# Reading a nanobody interface on translation initiation factor 1A

The target is translation initiation factor 1A from a Thermoprotei archaeon. The site combines a highly charged loop near its N-terminus, neighboring strands and loops, and a helical stretch near its C-terminus.

Target sequence: MVKQVPEEEKQELRLPSEWEVVGVVTKLLGYDRLEVKCADGHTRIARIPGRFKKKVWFREGDIVLVAPWDFQAKSKADVVWRYSRDEVRELDKMGMLKFLETR

The binder is a nanobody that starts as: QVQLQESGGGLVQPGGSLRLSCAASGSTSSPYLMGWYRQAPGKQREQVATILINGLAFYADSVKGRFTISRDNAKNTVYLQMNSLKPEDTAVYYCNAITTVTSRSYISSWGQGTQVTVSS

Modelled complex:
Amino acid sequence: MVKQVPEEEKQELRLPSEWEVVGVVTKLLGYDRLEVKCADGHTRIARIPGRFKKKVWFREGDIVLVAPWDFQAKSKADVVWRYSRDEVRELDKMGMLKFLETR
Amino acid sequence: QVQLQESGGGLVQPGGSLRLSCAASGSTSSPYLMGWYRQAPGKQREQVATILINGLAFYADSVKGRFTISRDNAKNTVYLQMNSLKPEDTAVYYCNAITTVTSRSYISSWGQGTQVTVSS
Repeated sequence: MVKQVPEEEKQELRLPSEWEVVGVVTKLLGYDRLEVKCADGHTRIARIPGRFKKKVWFREGDIVLVAPWDFQAKSKADVVWRYSRDEVRELDKMGMLKFLETR
Repeated sequence: QVQLQESGGGLVQPGGSLRLSCAASGSTSSPYLMGWYRQAPGKQREQVATILINGLAFYADSVKGRFTISRDNAKNTVYLQMNSLKPEDTAVYYCNAITTVTSRSYISSWGQGTQVTVSS
């Protein structure tokens, strides 16, 4: 009888902090703004910060991490990360993309 | 460093209920995400239900409405209430805990599994 203890695996993935939420880009609004449908049920206008300009191109369907503003937190946010395909697969394995299946 | 101990599995008839528990030890803080995955013979391990430290839960479509996940952060314990069980729910159920290391990294810890068998 051999007890098998799973090995701990350190993995690279930016997970949402307490004040961050995963979402999907639903529209490109111009002026460095995106419409994002978020996992908490809110749809937000997310600002693209300068560090992403000319380095990251956002498209409809991209999975992003947003940080809602302190003011108007249910409607406004900053984009803090765009997930790669591999990162999206990891989030999916955790069940964190289930909000995409609601209407 | 985080150790997970599952309990609550067993044999149950179709339509029956079970409650799984998983306690995490060896951590100074509550895990970021806890949850349950299952693996039936010859199949890949699949997510069943996961719950964030703030209580937000995610369910597989096949169990939505029948299973309820909850957690007690004071005890670092996650529970899975499994109602209306079906033979296709038969699997080994594994507890999983995600512990953040930095803002961009995490450690995934797994329990040994508990068997759930739904059979008449």

Numbering runs sequentially along each chain, without an antibody scheme. All structures and effects on binding are computed rather than measured, so they may be mistaken.

At the outset, binder CDR3 runs along target residues Glu8 to Leu15, and CDR1 meets target Leu15, Pro16 and Met94. CDR2 and the framework cover target Lys93 to Lys98. Each mutant is made from, and compared with, the best design so far, called the template. Every change is in the binder.

## Ser103→Ala and Ser105→Gly

What happens when two CDR3 serines lose their hydroxyls?

The mutant is a poorer predicted binder. Ser103 only grazes target Leu13 to Leu15, and alanine holds no lasting contact. Gly105 gives up serine's packing against target Lys10, which binder Ile107 also loses. New CDR2 contacts with target Ala39 and Asp40 apparently do not compensate.

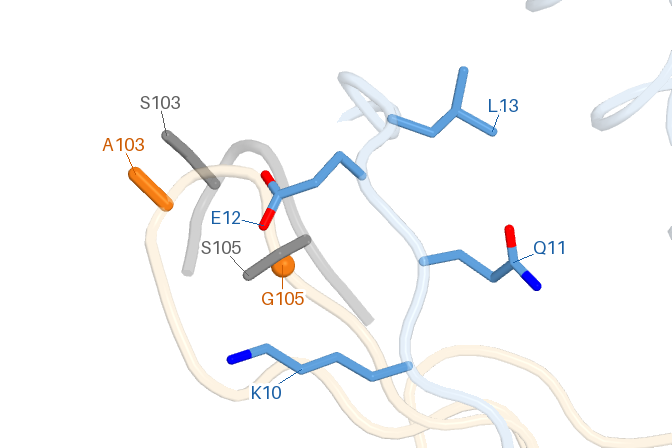
Ser105→Gly and Ser103→Ala near target Lys10 to Leu13, with old side chains gray, new ones orange and target residues blue. These views use one predicted model apiece and draw its polar contacts as dashes; the text follows the consensus of the predictions, so the two can differ.

## Leu33→Ser and Arg104→Leu

How does a polar residue in CDR1 combine with a hydrophobic one in CDR3?

Together they are predicted to be severely damaging, and the mutant cannot be placed reliably. In the template, Leu33 rests against target Met94, while Arg104 lies on target Trp81, close to the like charge of target Arg14. Either change could cost packing, but their effects cannot be separated.

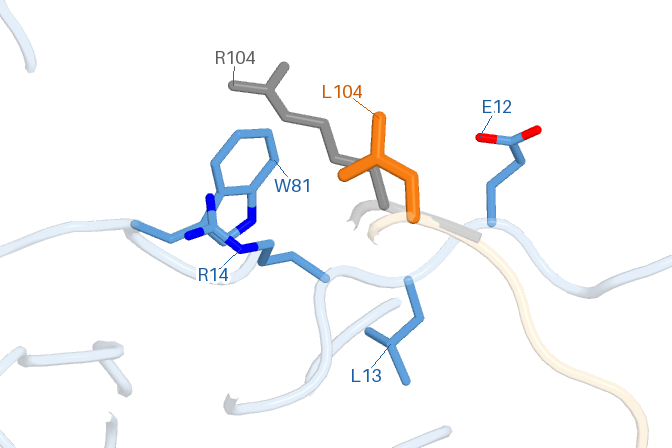
Arg104→Leu beside target Glu12, Leu13, Arg14 and Trp81.

## Ile98→Val and Tyr106→His

What follows from shrinking two CDR3 side chains?

The mutant underperforms badly in silico, with no trustworthy binding geometry. Ile98 only skims target Leu15 and Met94. Tyr106 does much more, hydrogen-bonding to target Gln11 and nestling against Leu13, Leu15 and Met94. A smaller, more polar histidine plausibly suits that greasy patch less well.

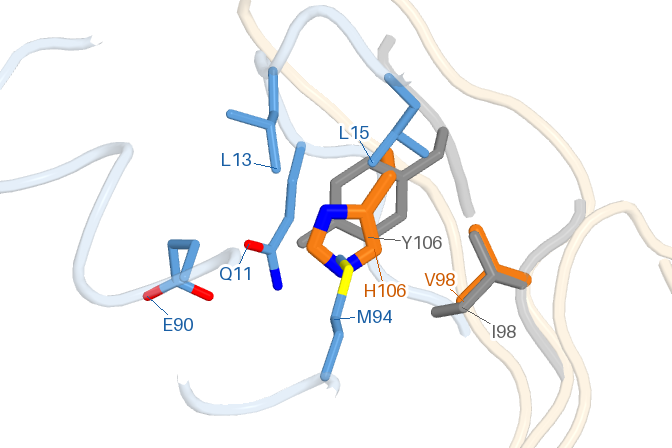
Tyr106→His and Ile98→Val laid onto the template's pose, with target Gln11, Leu13, Leu15, Glu90 and Met94.

## Ile98→Arg and Arg104→Lys

What if CDR3 gains one positive charge and reshapes another?

This pair is predicted to destabilize the complex greatly, and no dependable pose emerges. Arg98 would bring charge toward hydrophobic target Leu15 and Met94, while Lys104 would lack arginine's flat group for lying against target Trp81. Both explanations remain conjecture.

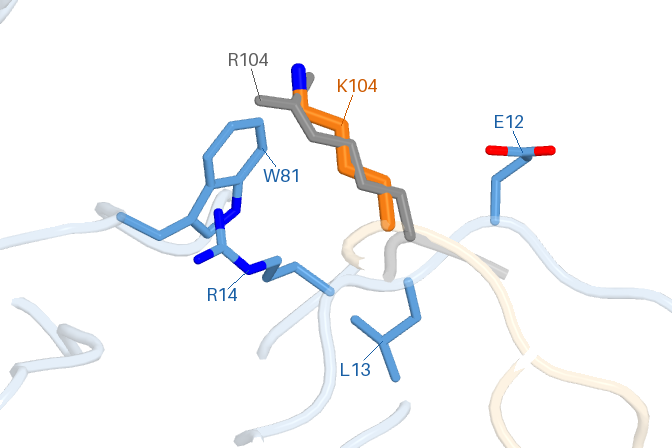
Arg104→Lys with target Glu12, Leu13, Arg14 and Trp81.

## Ser103→Ile and Arg104→Trp

How do two adjacent hydrophobic residues fare in CDR3?

The mutant outperforms in silico and becomes the template. Trp104 keeps arginine's backbone hydrogen bond to target Leu13 and its contact with Trp81, and now packs against target Arg14 without a competing charge. Ile103, unlike serine, also leans on Arg14 and bonds backbone to backbone with target Leu15. Added packing and relieved repulsion may both contribute.

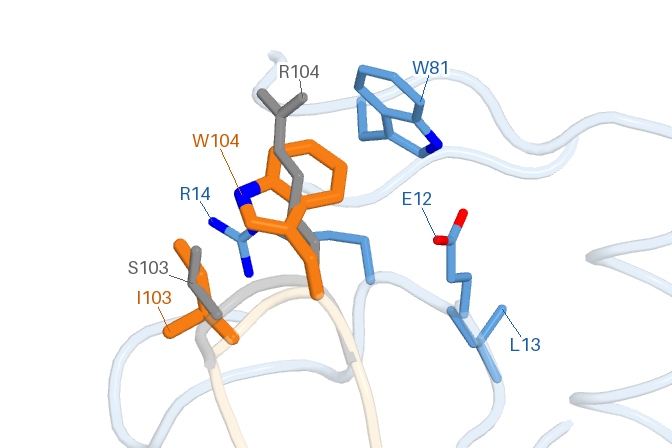
Arg104→Trp and Ser103→Ile beside target Glu12, Leu13, Arg14 and Trp81.

## Phe58→Ile and Ile107→Leu

What is the effect of new aliphatic side chains in CDR2 and CDR3?

They make a much poorer predicted binder. Phe58 covers target Gly95, Met96 and Lys98, whereas isoleucine misses Met96. Leu107 trades isoleucine's contact with target Val5 for Glu8 to Lys10. Binder Leu33 also leaves target Met94, and Ile103 loses its backbone bond. Thinner coverage of the target's helical stretch may explain the decline.

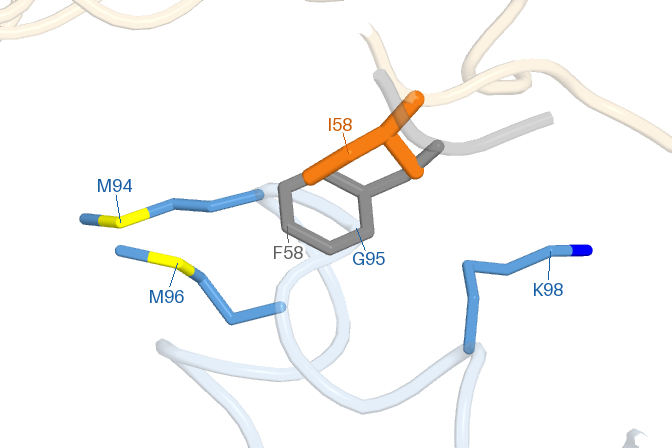
Phe58→Ile with target Met94, Gly95, Met96 and Lys98.

## Ile103→Thr and Trp104→Arg

What happens when this part of CDR3 turns polar again?

The changes are predicted to destabilize the complex. Thr103 loses isoleucine's packing against target Arg14 and its bond to Leu15. Arg104 still reaches target Leu13 and Trp81, but again sets a positive charge beside Arg14. The pattern suggests that this surface prefers uncharged bulk.

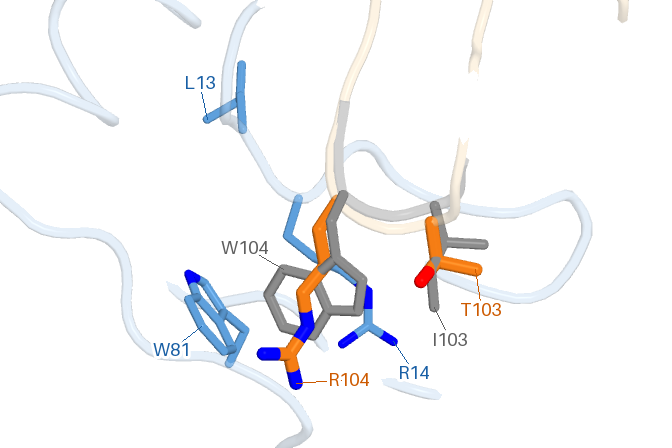
Trp104→Arg and Ile103→Thr near target Leu13, Arg14 and Trp81.

## Trp104→Tyr and Tyr106→Leu

How does the design respond to replacing both of these CDR3 rings?

Predicted binding suffers heavily. Tyr104 retains tryptophan's partners, and Leu106 keeps target Gln11, Leu13 and Leu15 but falls short of Met94. Binder Val101 and Ser105 release target Lys10, although new backbone bonds form to target Glu7 and Glu9. The lost reach to Met94 is a plausible cause, but the smaller ring at 104 may also matter.

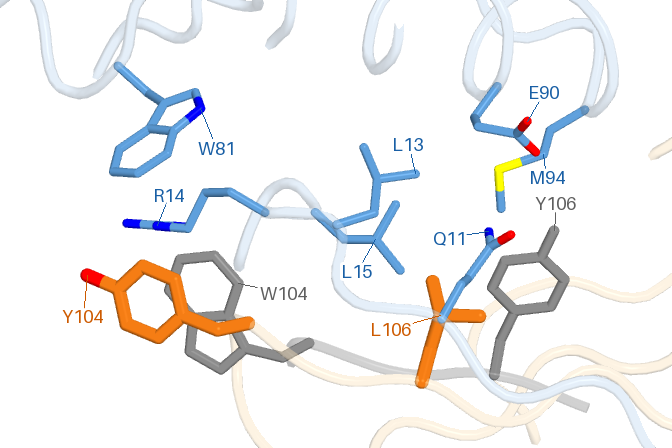
Tyr106→Leu and Trp104→Tyr among target Gln11, Leu13, Arg14, Leu15, Trp81, Glu90 and Met94.

## Tyr32→Ile and Ile107→Phe

What comes of removing a ring from CDR1 and adding one to CDR3?

The pair is predicted to be tolerated, with no clear gain or loss, and the template stays. Ile32 touches target Ser17 but forfeits tyrosine's contact with Leu15 and hydrogen bond to the Pro16 backbone. Phe107 moves from target Val5 to Glu8, Glu9 and Lys10, and CDR2 gains contacts. These shifts may simply cancel.

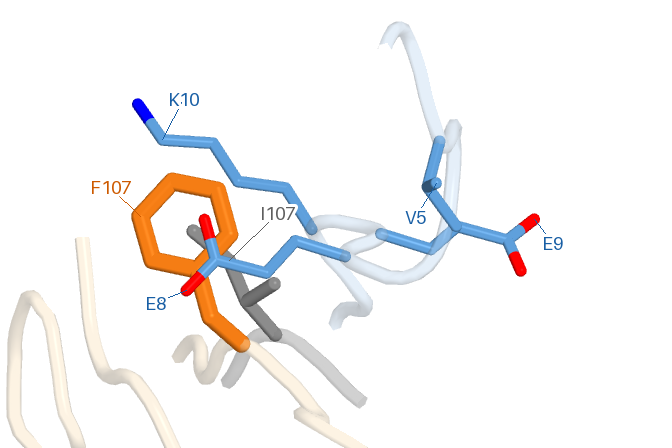
Ile107→Phe with target Val5, Glu8, Glu9 and Lys10.

## Tyr32→Arg and Val101→Thr

How do more polar residues in CDR1 and CDR3 perform?

They are predicted to be advantageous, and both enter the template. Arg32 preserves the hydrogen bond to the target's Pro16 backbone and lies along Pro16 and Ser17 instead of Leu15. Thr101 touches target Lys10, as valine does. CDR2 picks up target Glu18, Ala39 and Met96, though Ile103 loses its backbone bond. Arginine may suit this acidic neighborhood, but neither change is tested alone.

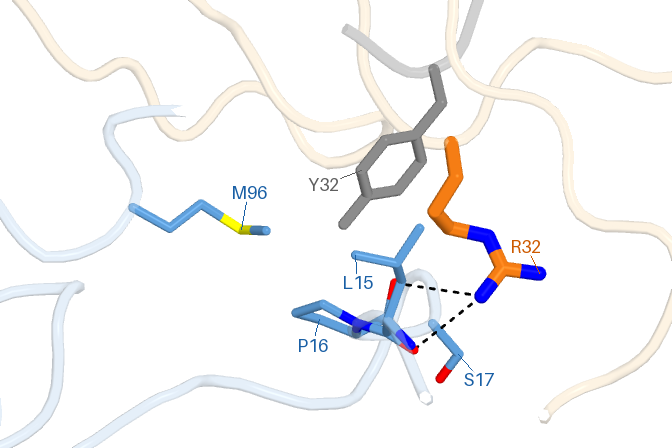
Tyr32→Arg beside target Leu15, Pro16, Ser17 and Met96.

## Thr101→Asp and Ser105→Trp

What do an acid and a large ring do in CDR3?

The mutant underperforms in silico. Asp101 loses threonine's contact with target Lys10, despite the opposite charges. Trp105 spreads over target Lys10 to Glu12, where serine makes only glancing contact. The extra surface brings no net benefit, perhaps because nearby target glutamates repel the aspartate.

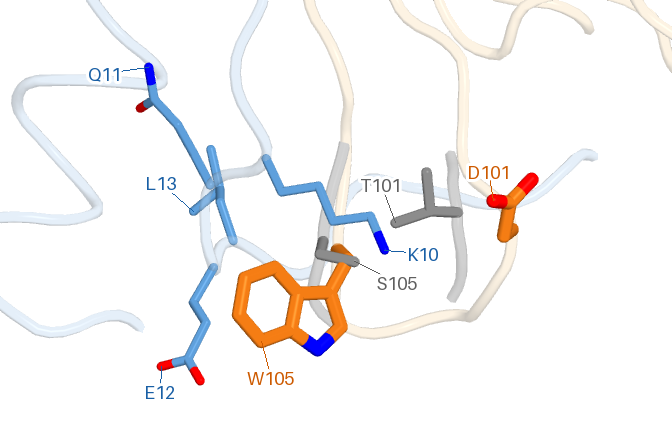
Ser105→Trp and Thr101→Asp near target Lys10 to Leu13.

## Phe58→Tyr and Trp104→Arg

What if CDR2 gains a hydroxyl while CDR3 regains arginine?

The result is a poorer predicted binder. Tyr58 holds target Gly95 and Met96 but drops phenylalanine's contacts with Ala39 and Lys98. Arg104 keeps target Leu13 and Trp81 but lacks tryptophan's packing against Arg14. Both positions lose contact, so either could be responsible.

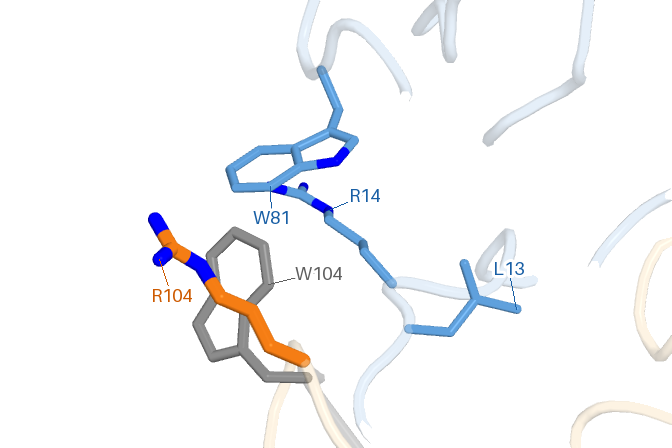
Trp104→Arg with target Leu13, Arg14 and Trp81.

## Thr50→Trp and Tyr106→Asp

How does added bulk in CDR2 pair with an acid in CDR3?

The combination is predicted to be highly damaging, and the binder shifts position. Asp106 keeps none of tyrosine's contacts, as might be expected of a short, charged group facing a hydrophobic patch. Trp50 exchanges threonine's hydrogen bond to the target's Met94 backbone for one to Gly95, and packs against Gly95 and Lys98. Binder Arg32 and Leu33 lose their holds on target Pro16 and Met94.

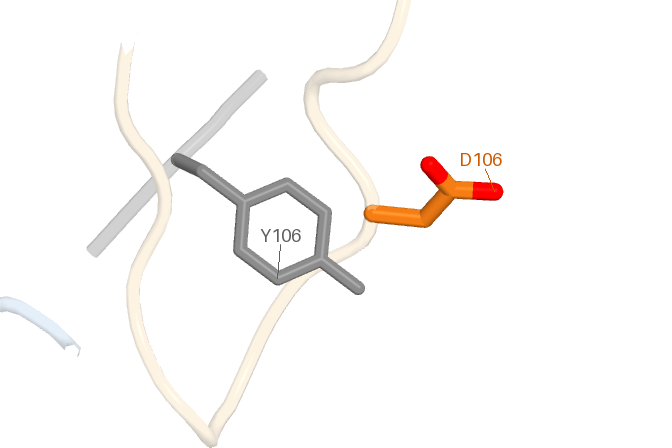
Tyr106→Asp with the old binder laid onto the new pose, where no target residue is near enough to draw.

## Ile98→Phe and Ser108→Asn

What results from enlarging two peripheral CDR3 residues?

The mutant is predicted to destabilize the complex. Phe98 presses against target Leu15 and Met94, and Asn108 makes a backbone bond with target Glu9, where the old residues only brush these partners. However, binder Arg32 loses its bond and packing with target Pro16, which may outweigh those gains.

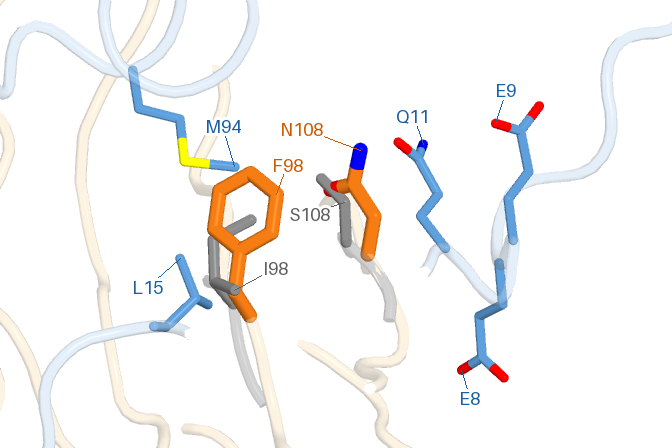
Ile98→Phe and Ser108→Asn with target Glu8, Glu9, Gln11, Leu15 and Met94.

## Arg32→Val and Ser105→Gly

How does trimming side chains in CDR1 and CDR3 turn out?

In silico, the mutant underperforms by a wide margin. Val32 touches target Leu15 but abandons Pro16 and Ser17. Gly105 stays marginal, while its neighbor Tyr106 loses the backbone bond to target Gln11. Since Ile32 also lacks the Pro16 bond in a tolerated mutant, that loss may not be the whole explanation, and glycine may loosen CDR3.

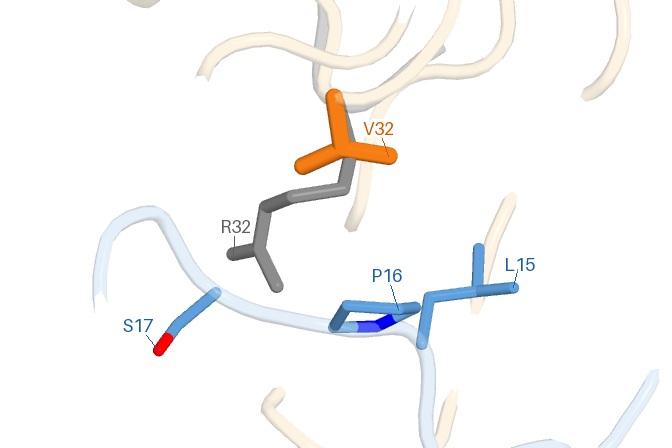
Arg32→Val beside target Leu15, Pro16 and Ser17.

## Phe58→Leu and Ser108→Arg

What do a CDR2 leucine and a CDR3 arginine bring?

They yield a far poorer predicted binder. Leu58 retains target Met96 and Lys98 but loses Ala39 and Gly95, suggesting that a flat ring fits better. Arg108 hovers near target Glu7 to Glu9 and, like serine, makes no firm contact.

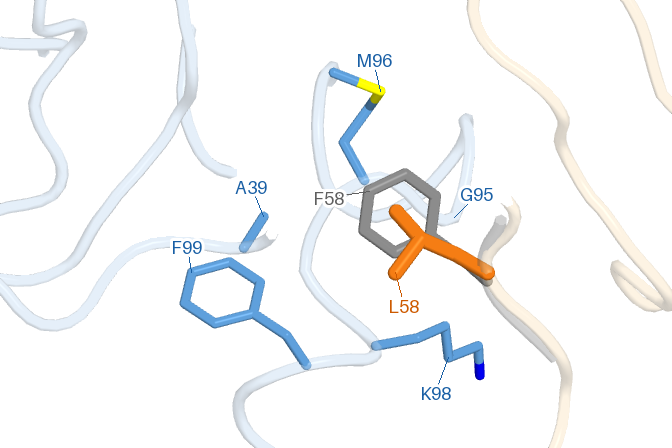
Phe58→Leu with target Ala39, Gly95, Met96, Lys98 and Phe99.

## Ile53→Ser and Ser105→Gln

What is the effect of a hydroxyl in CDR2 and an amide in CDR3?

The changes are predicted to stabilize the complex, and both are kept. Ser53 hydrogen-bonds to target Glu18, which isoleucine merely leans against, so a polar partner probably suits this acid. Gln105 only skirts target Lys10 to Leu13, much like serine, and its contacts reveal no clear contribution. Binder Arg32 sheds some packing but keeps its hydrogen bond.

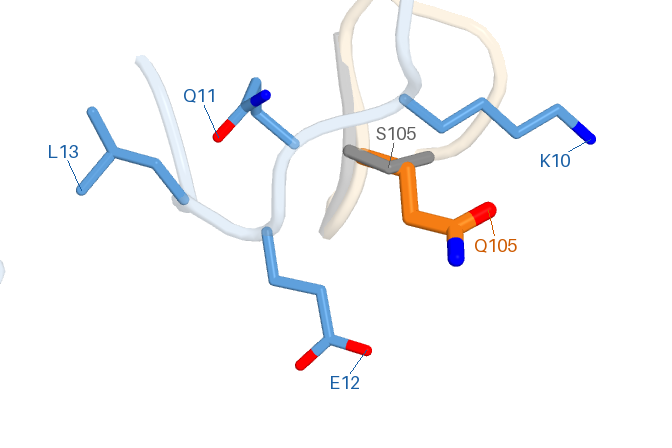
Ser105→Gln near target Lys10 to Leu13.

## The resulting design

This last mutant is the best overall and a far better predicted binder than the starting nanobody, with a confidently modelled interface. It carries Tyr32→Arg, Ile53→Ser, Val101→Thr, Ser103→Ile, Arg104→Trp and Ser105→Gln.

Final sequence: QVQLQESGGGLVQPGGSLRLSCAASGSTSSPRLMGWYRQAPGKQREQVATILSNGLAFYADSVKGRFTISRDNAKNTVYLQMNSLKPEDTAVYYCNAITTTTIWQYISSWGQGTQVTVSS

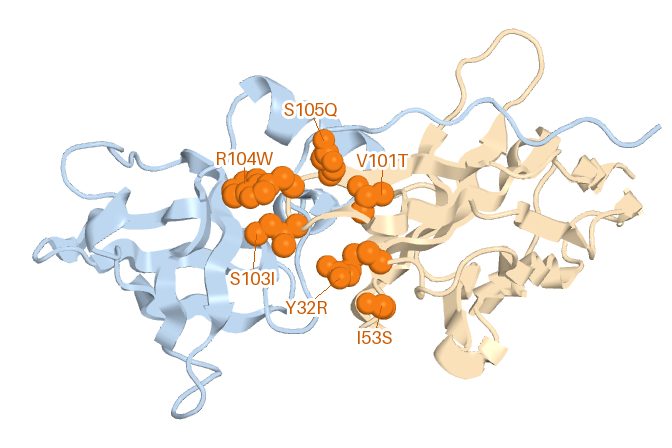
The whole final complex, with the target pale blue, the binder pale orange and side chains that differ from the start as orange spheres.

## What this target wants from a binder

The predictions favor three aromatic anchors on the binder: Trp104 against target Arg14 and Trp81, Tyr106 across target Leu13, Leu15 and Met94, and Phe58 over target Ala39, Gly95, Met96 and Lys98. Backbone bonds from positions 104 and 106 align CDR3 with the target's loop, and binder Leu33 adds hydrophobic cover at Met94.

Around these anchors, the models favor hydrogen-bond donors: binder Arg32 for the target's Pro16 backbone, Ser53 for Glu18, and Tyr37 and Thr50 for the backbone of Lys93 and Met94.

They argue against replacing the anchor rings, placing positive charge at binder position 104, putting glycine at 105 or aspartate at 101, and disturbing Ile98. Extra contacts alone do not ensure better predicted binding. Because all changes come in pairs, each single-position preference remains an inference.